# Nanobody substitutions at a mixed polar and hydrophobic site on PqqA binding protein

This site on PqqA binding protein mixes aromatic and aliphatic side chains with hydrogen-bonding groups and charges of both signs. A nanobody has to shield the nonpolar surface from water while supplying partners for the polar groups it covers.

Target sequence: MNGPSLATTVVPRVGAGFRLQWEPAQDAHVLLYPEGMVKLNPSAGEIMKRCDGERSLGAIVNELETVFNAQGLHGDVEAFVRMAGQQRWLQWD

Starting nanobody sequence: EVQLVESGGGLVQPGGSLRLSCAASFFVFRLDSMSWVRQAPGKGLEWVATISSSGGSTDYVDSVKGRFTISRDNAKKSLYLQMNSLRAEDTAVYYCARRSPIGDGLDYRGQGTLVTVSS

Computed backbone of the complex, before any changes:
């Protein structure tokens, strides 16, 4: 089930109460919060590390497509950002 | 959203072969390791094989080593399982899976493809 589309101009950032960190012991990015942590897969990590409150969704997609020489990533990035917003891992105005 | 579509299953005699395919879309396929898992009738889910993001490293459950080959084509966003020397115990619904974006689990969302090995 799809929720409403996110505008490409939204500017996501890591949500209050969470901190994104590279964890060498896990060889992965993690989201830290007071009661624990969430381990991210590589593609989630690449999206989350670009959610800095300065890059728009469109900019994040463009950067990922350029860095990974890939196309058609808007759907995956938008779906992840929407899910992460529902979990409060990300937020935007 | 992530889409995984399995195909290639069917009815085959013991000793036969099938090639399963999985078309993946809406995620950065080449970044993530991919897996095949299966569920035999009345049984739980069993991991079958995993391939690294580049395709350079593979791993298999012992019961299929030497008979199954996992492969991927990152340009086509496709995952494959070549199954040879099939046995009745290989009868199952096979699912394509990516590592979950969060946690340590596997994300299998497709309908699966049924493989039946029977005389």
């Amino acid at each position: 089930m799809n929720g409403p589309s996110l505008a490409t101009t939204v500017v996501p950032r890591v949500g209050a109460g969470f901190r994104l960190q590279w964890e060498p012991a896990q060889d992965a990015h993690v989201l830290l919060y007071p009661e624990g942590m969430v381990k991210l897969n590589p593609s989630a990590g690449e999206i989350m590390k670009r959610c800095d409150g300065e890059r728009s969704l469109g900019a994040i997609v463009n950067e990922l497509e350029t860095v990974f020489n890939a196309q058609g990533l808007h759907g995956d990035v938008e779906a992840f950002v929407r899910m992460a917003g529902q979990q409060r891992w990300l937020q935007w105005d | 959203e992530v889409q995984l579509v399995e195909s290639g299953g069917g009815l085959v005699q013991p000793g036969g072969s099938l090639r399963l395919s999985c078309a993946a879309s809406f995620f950065v396929f080449r970044l993530d390791s991919m897996s095949w898992v299966r569920q035999a009738p009345g049984k739980g889910l069993e991991w079958v094989a995993t391939i690294s993001s580049s395709g350079g490293s593979t791993d298999y459950v012992d019961s299929v080593k030497g008979r199954f080959t996992i492969s991927r084509d990152n340009a086509k966003k496709s995952l494959y399982l070549q199954m040879n020397s099939l046995r009745a115990e290989d009868t199952a619904v096979y699912y394509c899976a990516r590592r979950s974006p969060i946690g340590d689990g596997l994300d299998y969302r497709g309908q699966g493809t049924l493989v039946t090995v029977s005389s």

All structures and outcomes here come from computation, so the rankings reflect predicted interfaces and not measured affinities. Each variant is compared with the reference, meaning the best design up to that point. Numbering is sequential along each chain and follows no antibody scheme.

## Arg30Leu

Arg30, in the nanobody's CDR1, becomes leucine. The starting design cannot be placed reliably on the target, so the arginine has no assignable contacts.

The variant ranks better and becomes the reference. Leu30 rests against target Phe68, which suggests that a compact hydrocarbon suits this aromatic surface better than a long, charged side chain.

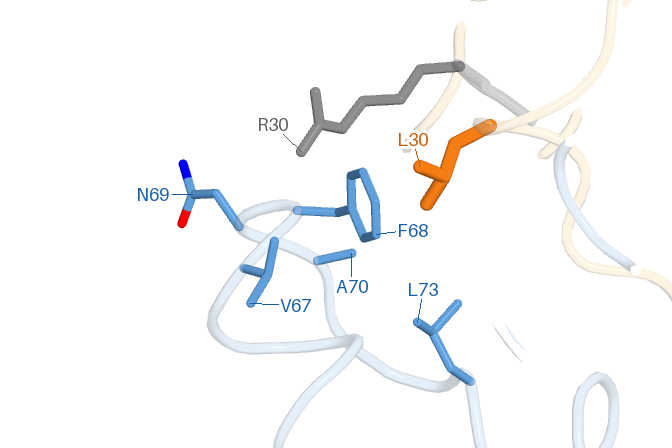
Arg30Leu, with the old side chain in gray, the new one in orange, and target Val67, Phe68, Asn69, Ala70 and Leu73 in blue. In every panel, a dashed line is a polar contact in that particular model; the text counts only contacts that most of the models share.

## Pro101Val

In CDR3, valine replaces Pro101, whose backbone forms a hydrogen bond with the backbone of target Asn41.

Predicted binding is greatly improved, and the substitution is carried forward. Val101 keeps the hydrogen bond and adds packing against target Trp89. The branched side chain probably covers nonpolar surface that the proline ring leaves open.

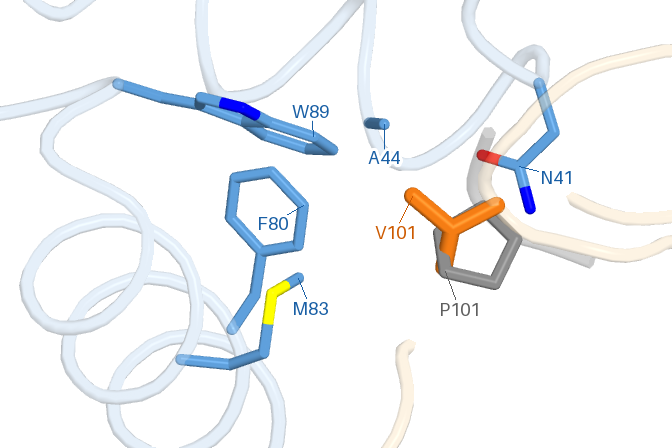
Pro101Val beside target Asn41, Ala44, Phe80, Met83 and Trp89.

## Phe26His

Phe26 in CDR1 hydrogen-bonds through its backbone to target Asp76. Here it becomes histidine, a smaller and more polar ring.

The calculation strongly disfavors this variant, so Phe26 stays. His26 makes the same backbone bond, and the contacts do not explain the loss. One possibility is that the phenyl ring helps to shape the loop.

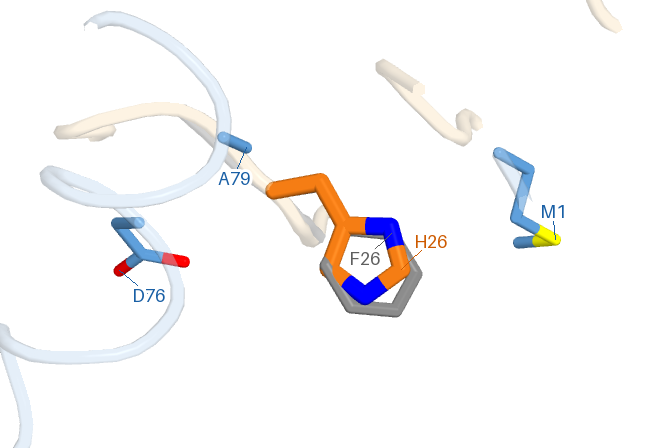
Phe26His with target Met1, Asp76 and Ala79.

## Phe26Arg and Asp32Phe

Arginine replaces Phe26, the backbone partner of target Asp76, and phenylalanine replaces Asp32, also in CDR1. That aspartate hydrogen-bonds to target Asn41 and Ser43, including the serine's backbone, and lies against Ser43.

The pair ranks far worse and is dropped. No dependable bound arrangement emerges. Removing the aspartate's hydrogen bonds is a plausible cause, but position 26 is sensitive too, and the two effects cannot be separated.

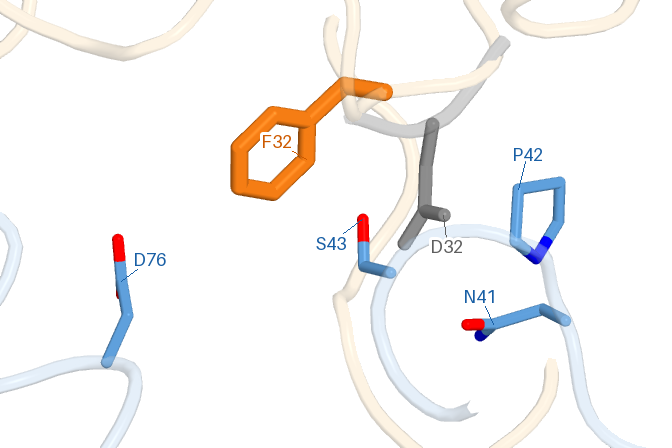
Asp32Phe with target Asn41, Pro42, Ser43 and Asp76.

## Ser33Pro and Arg99Gln

Ser33 in CDR1, which has no persistent target contact, becomes proline, while Arg99 in CDR3 becomes glutamine. The arginine packs against target Asn41, bonds to it through its own backbone, and holds a positive charge near target Lys39.

Together the substitutions are expected to enhance affinity, and both enter the reference. Pro33 meets target Pro42, and Gln99 preserves the Asn41 contacts without placing like charges together. The gain may come from added packing, reduced repulsion or both.

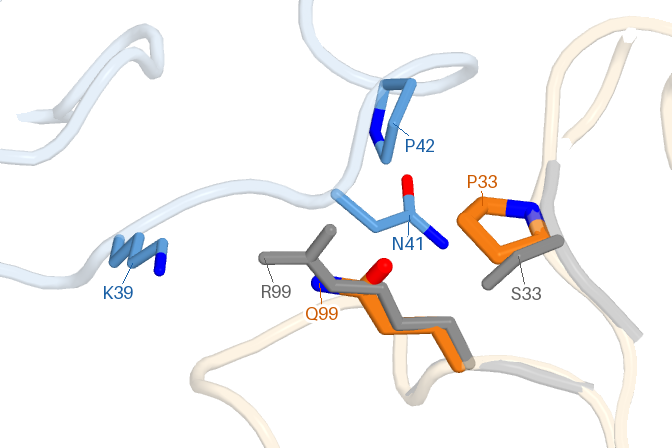
Arg99Gln and Ser33Pro near target Lys39, Asn41 and Pro42.

## Leu30Ile and Asp104Glu

Leu30, which in the current reference touches target Phe68 and Leu73, becomes isoleucine. Asp104 in CDR3, which packs against target Lys39 and forms a salt bridge with it, becomes glutamate.

Predicted binding is sharply reduced, and neither substitution is kept. Ile30 retains Leu73 but loses Phe68, whereas Glu104 keeps both interactions with Lys39. This points toward the altered branching at position 30, although a cost from the longer acid cannot be excluded.

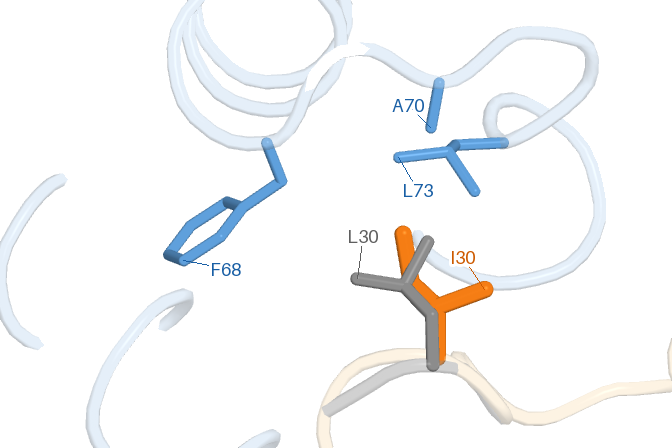
Leu30Ile with target Phe68, Ala70 and Leu73.

## Leu30Trp and Pro33Tyr

Two large aromatics enter CDR1. Tryptophan replaces Leu30, which lies against target Phe68 and Leu73, and tyrosine replaces Pro33, which lies against target Pro42.

This variant ranks far below the reference, which stands. The model finds no reliable placement for the nanobody. Crowding is a reasonable explanation, though this pair alone cannot show which ring is responsible.

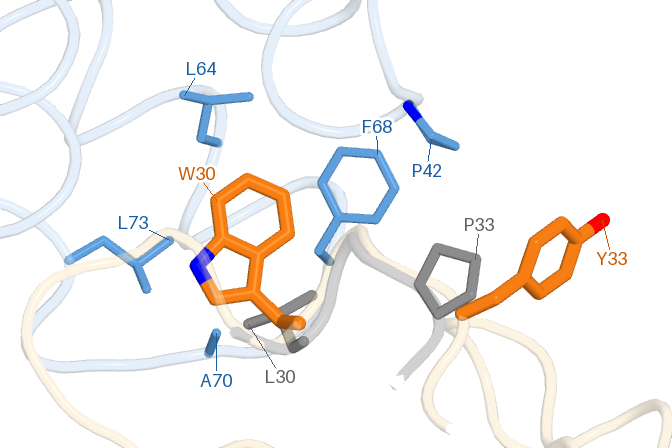
Leu30Trp and Pro33Tyr among target Pro42, Leu64, Phe68, Ala70 and Leu73.

## Leu31Asn

Leu31 in CDR1 spans target Ser43, Glu46 and Phe68. Asparagine offers a similar outline but ends in a polar amide.

The substitution is expected to reduce affinity substantially and is not adopted. The complex is no longer predicted with confidence. Although two of its target neighbors are polar, leucine seems to serve as a nonpolar filler, and an amide would be costly to bury without well-placed partners.

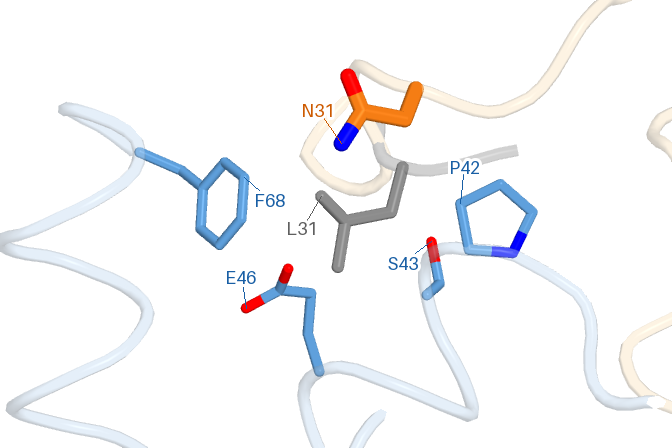
Leu31Asn beside target Pro42, Ser43, Glu46 and Phe68.

## Asp32Glu

Glutamate lengthens the nanobody's Asp32 by one methylene and keeps its charge. The aspartate bonds to target Asn41 and to both the side chain and backbone of target Ser43.

The variant ranks worse, so Asp32 remains. Glu32 still bonds to Asn41 and Ser43 and packs against the serine, but the bond to the serine's backbone is gone. The shorter acid apparently has the reach needed to satisfy all these partners at once.

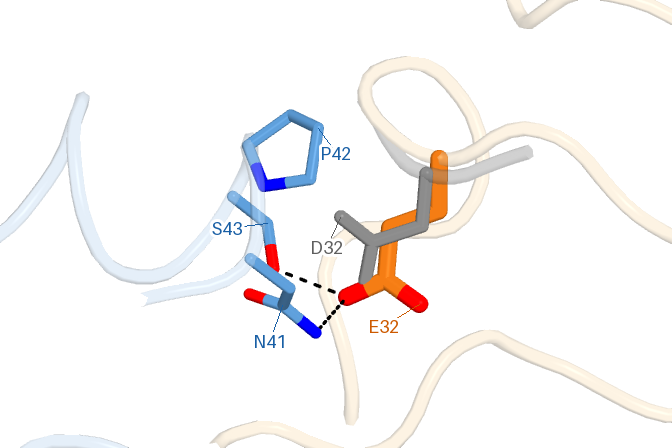
Asp32Glu with target Asn41, Pro42 and Ser43.

## Phe27Tyr

Phe27 in CDR1 only grazes target Asp76. Tyrosine adds a hydroxyl to the tip of its ring.

Predicted binding falls steeply, and the reference is unchanged. The variant has no trustworthy docked position, which so marginal a contact does not explain. The ring may occupy a nonpolar space that supports CDR1 and tolerates polar atoms poorly.

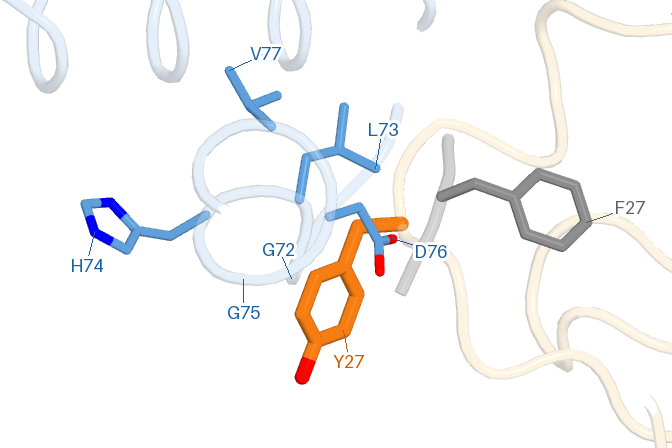
Phe27Tyr laid onto the reference pose, with target Gly72, Leu73, His74, Gly75, Asp76 and Val77.

## Phe27His

The same Phe27, with its glancing approach to target Asp76, now becomes histidine.

This too is heavily disfavored by the calculation and is set aside. Again the bound arrangement is uncertain. Since both a larger and a smaller ring fare badly, added polarity or the loss of phenylalanine's exact shape is a likelier cause than excess bulk.

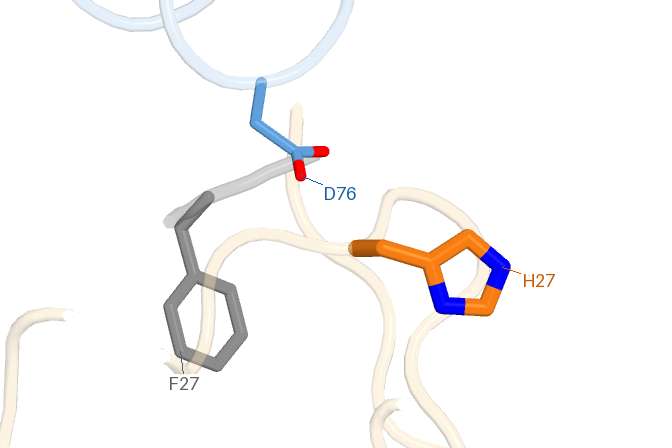
Phe27His superimposed on the reference pose, next to target Asp76.

## Asp104Leu

Leucine replaces Asp104 in CDR3, exchanging the carboxylate that pairs with target Lys39 for a hydrocarbon.

The variant ranks much worse, and Asp104 is retained. Leu104 makes no lasting target contact, and neighboring Gly103 of the nanobody loses its backbone hydrogen bond with Lys39. The salt bridge therefore probably also helps to hold this stretch of CDR3 against the target's strand.

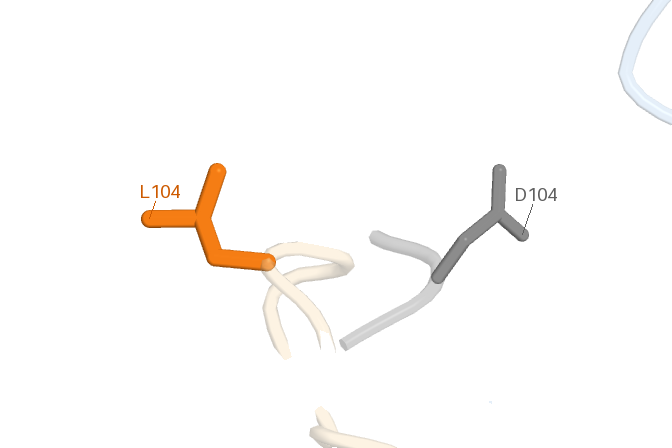
Asp104Leu, with the reference nanobody laid onto the variant's pose and no target residue near enough to draw.

## Leu30Glu

Glutamate takes the place of Leu30, the CDR1 residue that packs against target Phe68 and Leu73.

A large reduction in affinity is expected, and leucine stays. Glu30 loses that packing and brings its negative charge close to target Asp76. Lost hydrophobic contact and repulsion probably both contribute. Taken with the starting arginine, this suggests that neither charge suits the position.

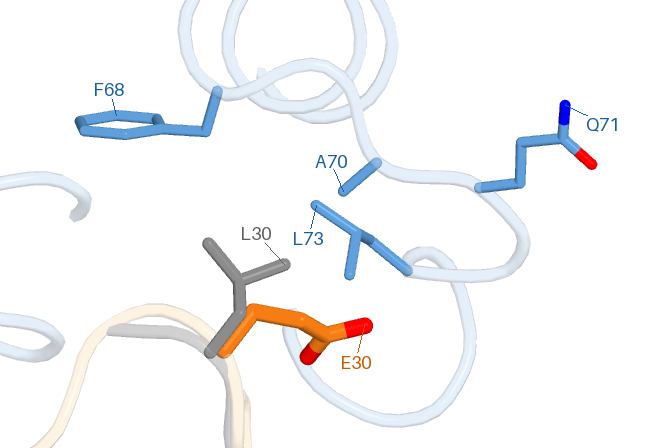
Leu30Glu near target Phe68, Ala70, Gln71 and Leu73.

## Arg98Ser

Arg98, at the base of CDR3, makes only slight contact with target Asn41. It is shortened to serine.

The calculation places this variant far behind the reference, so Arg98 is kept. No convincing complex is obtained, and direct contacts offer little explanation. An arginine here often braces antibody loops from within the domain, and it may do so in this nanobody.

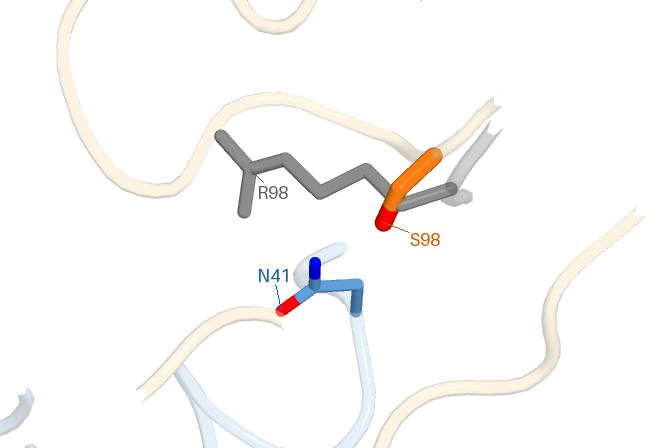
Arg98Ser overlaid on the reference pose, with target Asn41.

## Leu30Trp

Tryptophan again replaces the nanobody's Leu30 against target Phe68 and Leu73, this time with Pro33 left in place.

Predicted binding is greatly reduced, and the substitution is not carried forward. The nanobody again lacks a reliable placement, so Trp30 is enough to produce that result without Tyr33. The indole is probably too large for the space that leucine fills. The effect of Tyr33 alone remains unknown.

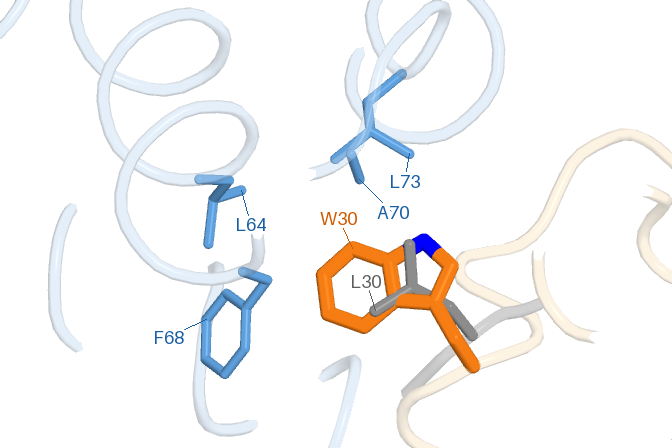
Leu30Trp with target Leu64, Phe68, Ala70 and Leu73.

## Val28Phe

Val28 in CDR1 nestles among target Leu73, Asp76 and Val77. Phenylalanine keeps the position hydrophobic and increases its volume.

The variant ranks far worse, leaving the reference as it is. Its binding geometry cannot be assigned with confidence. Valine likely fills the available room against this helix, so a phenyl ring would push CDR1 away.

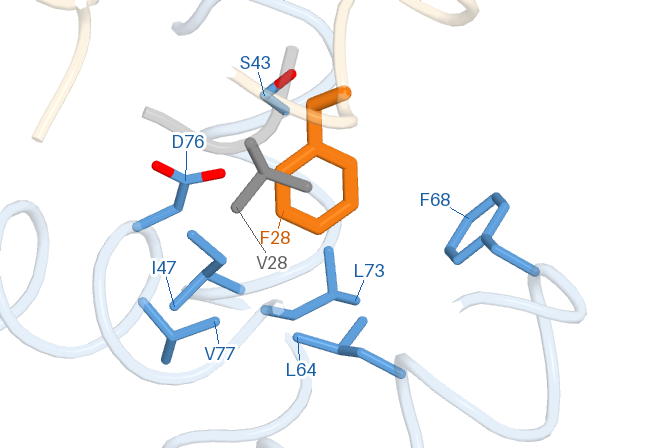
Val28Phe among target Ser43, Ile47, Leu64, Phe68, Leu73, Asp76 and Val77.

## Arg30Leu, Ser33Pro, Arg99Gln and Pro101Val together

The best design overall carries these four substitutions. It ranks far better than the start, and its interface is predicted with confidence.

Final nanobody sequence: EVQLVESGGGLVQPGGSLRLSCAASFFVFLLDPMSWVRQAPGKGLEWVATISSSGGSTDYVDSVKGRFTISRDNAKKSLYLQMNSLRAEDTAVYYCARQSVIGDGLDYRGQGTLVTVSS

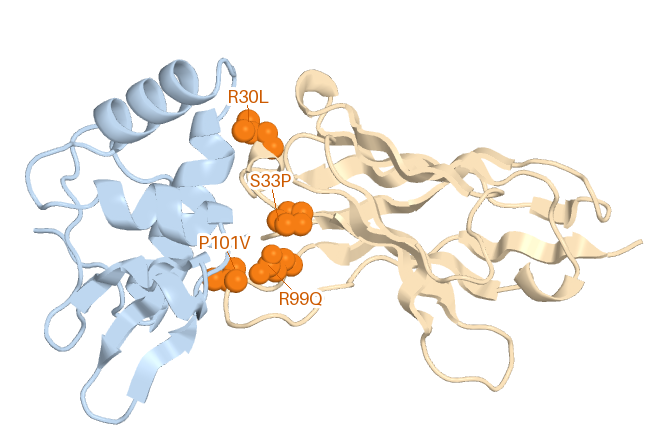
The whole final complex, with the target in pale blue, the nanobody in pale orange, and side chains that differ from the start as orange spheres.

## What this target wants from a binder

In CDR1, the predictions favor modestly sized aliphatic side chains: Val28 against target Leu73, Asp76 and Val77, Leu30 against Phe68 and Leu73, and Leu31 against Ser43, Glu46 and Phe68. Beside them, a short acid at position 32 bonds to target Asn41 and Ser43. Target Asp76 is met by the Phe26 backbone and by a salt bridge from framework Lys77.

In CDR3, the favored design pairs the backbones of Val101 and Gly103 with those of target Asn41 and Lys39. Nonpolar Val101 covers target Met83 and Trp89, Ile102 covers target Val38 and Trp89, and acidic Asp104 engages Lys39. Neutral Gln99 and Pro33 of CDR1 are favored as a pair, with their separate contributions unresolved.

The calculations argue against the large rings tried at binder positions 28 and 30, charge at 30, a polar amide at 31, a longer acid at 32 and loss of the acid at 104. They also favor keeping Phe26, Phe27 and Arg98, whose side chains contribute little direct contact but may hold the loops in shape.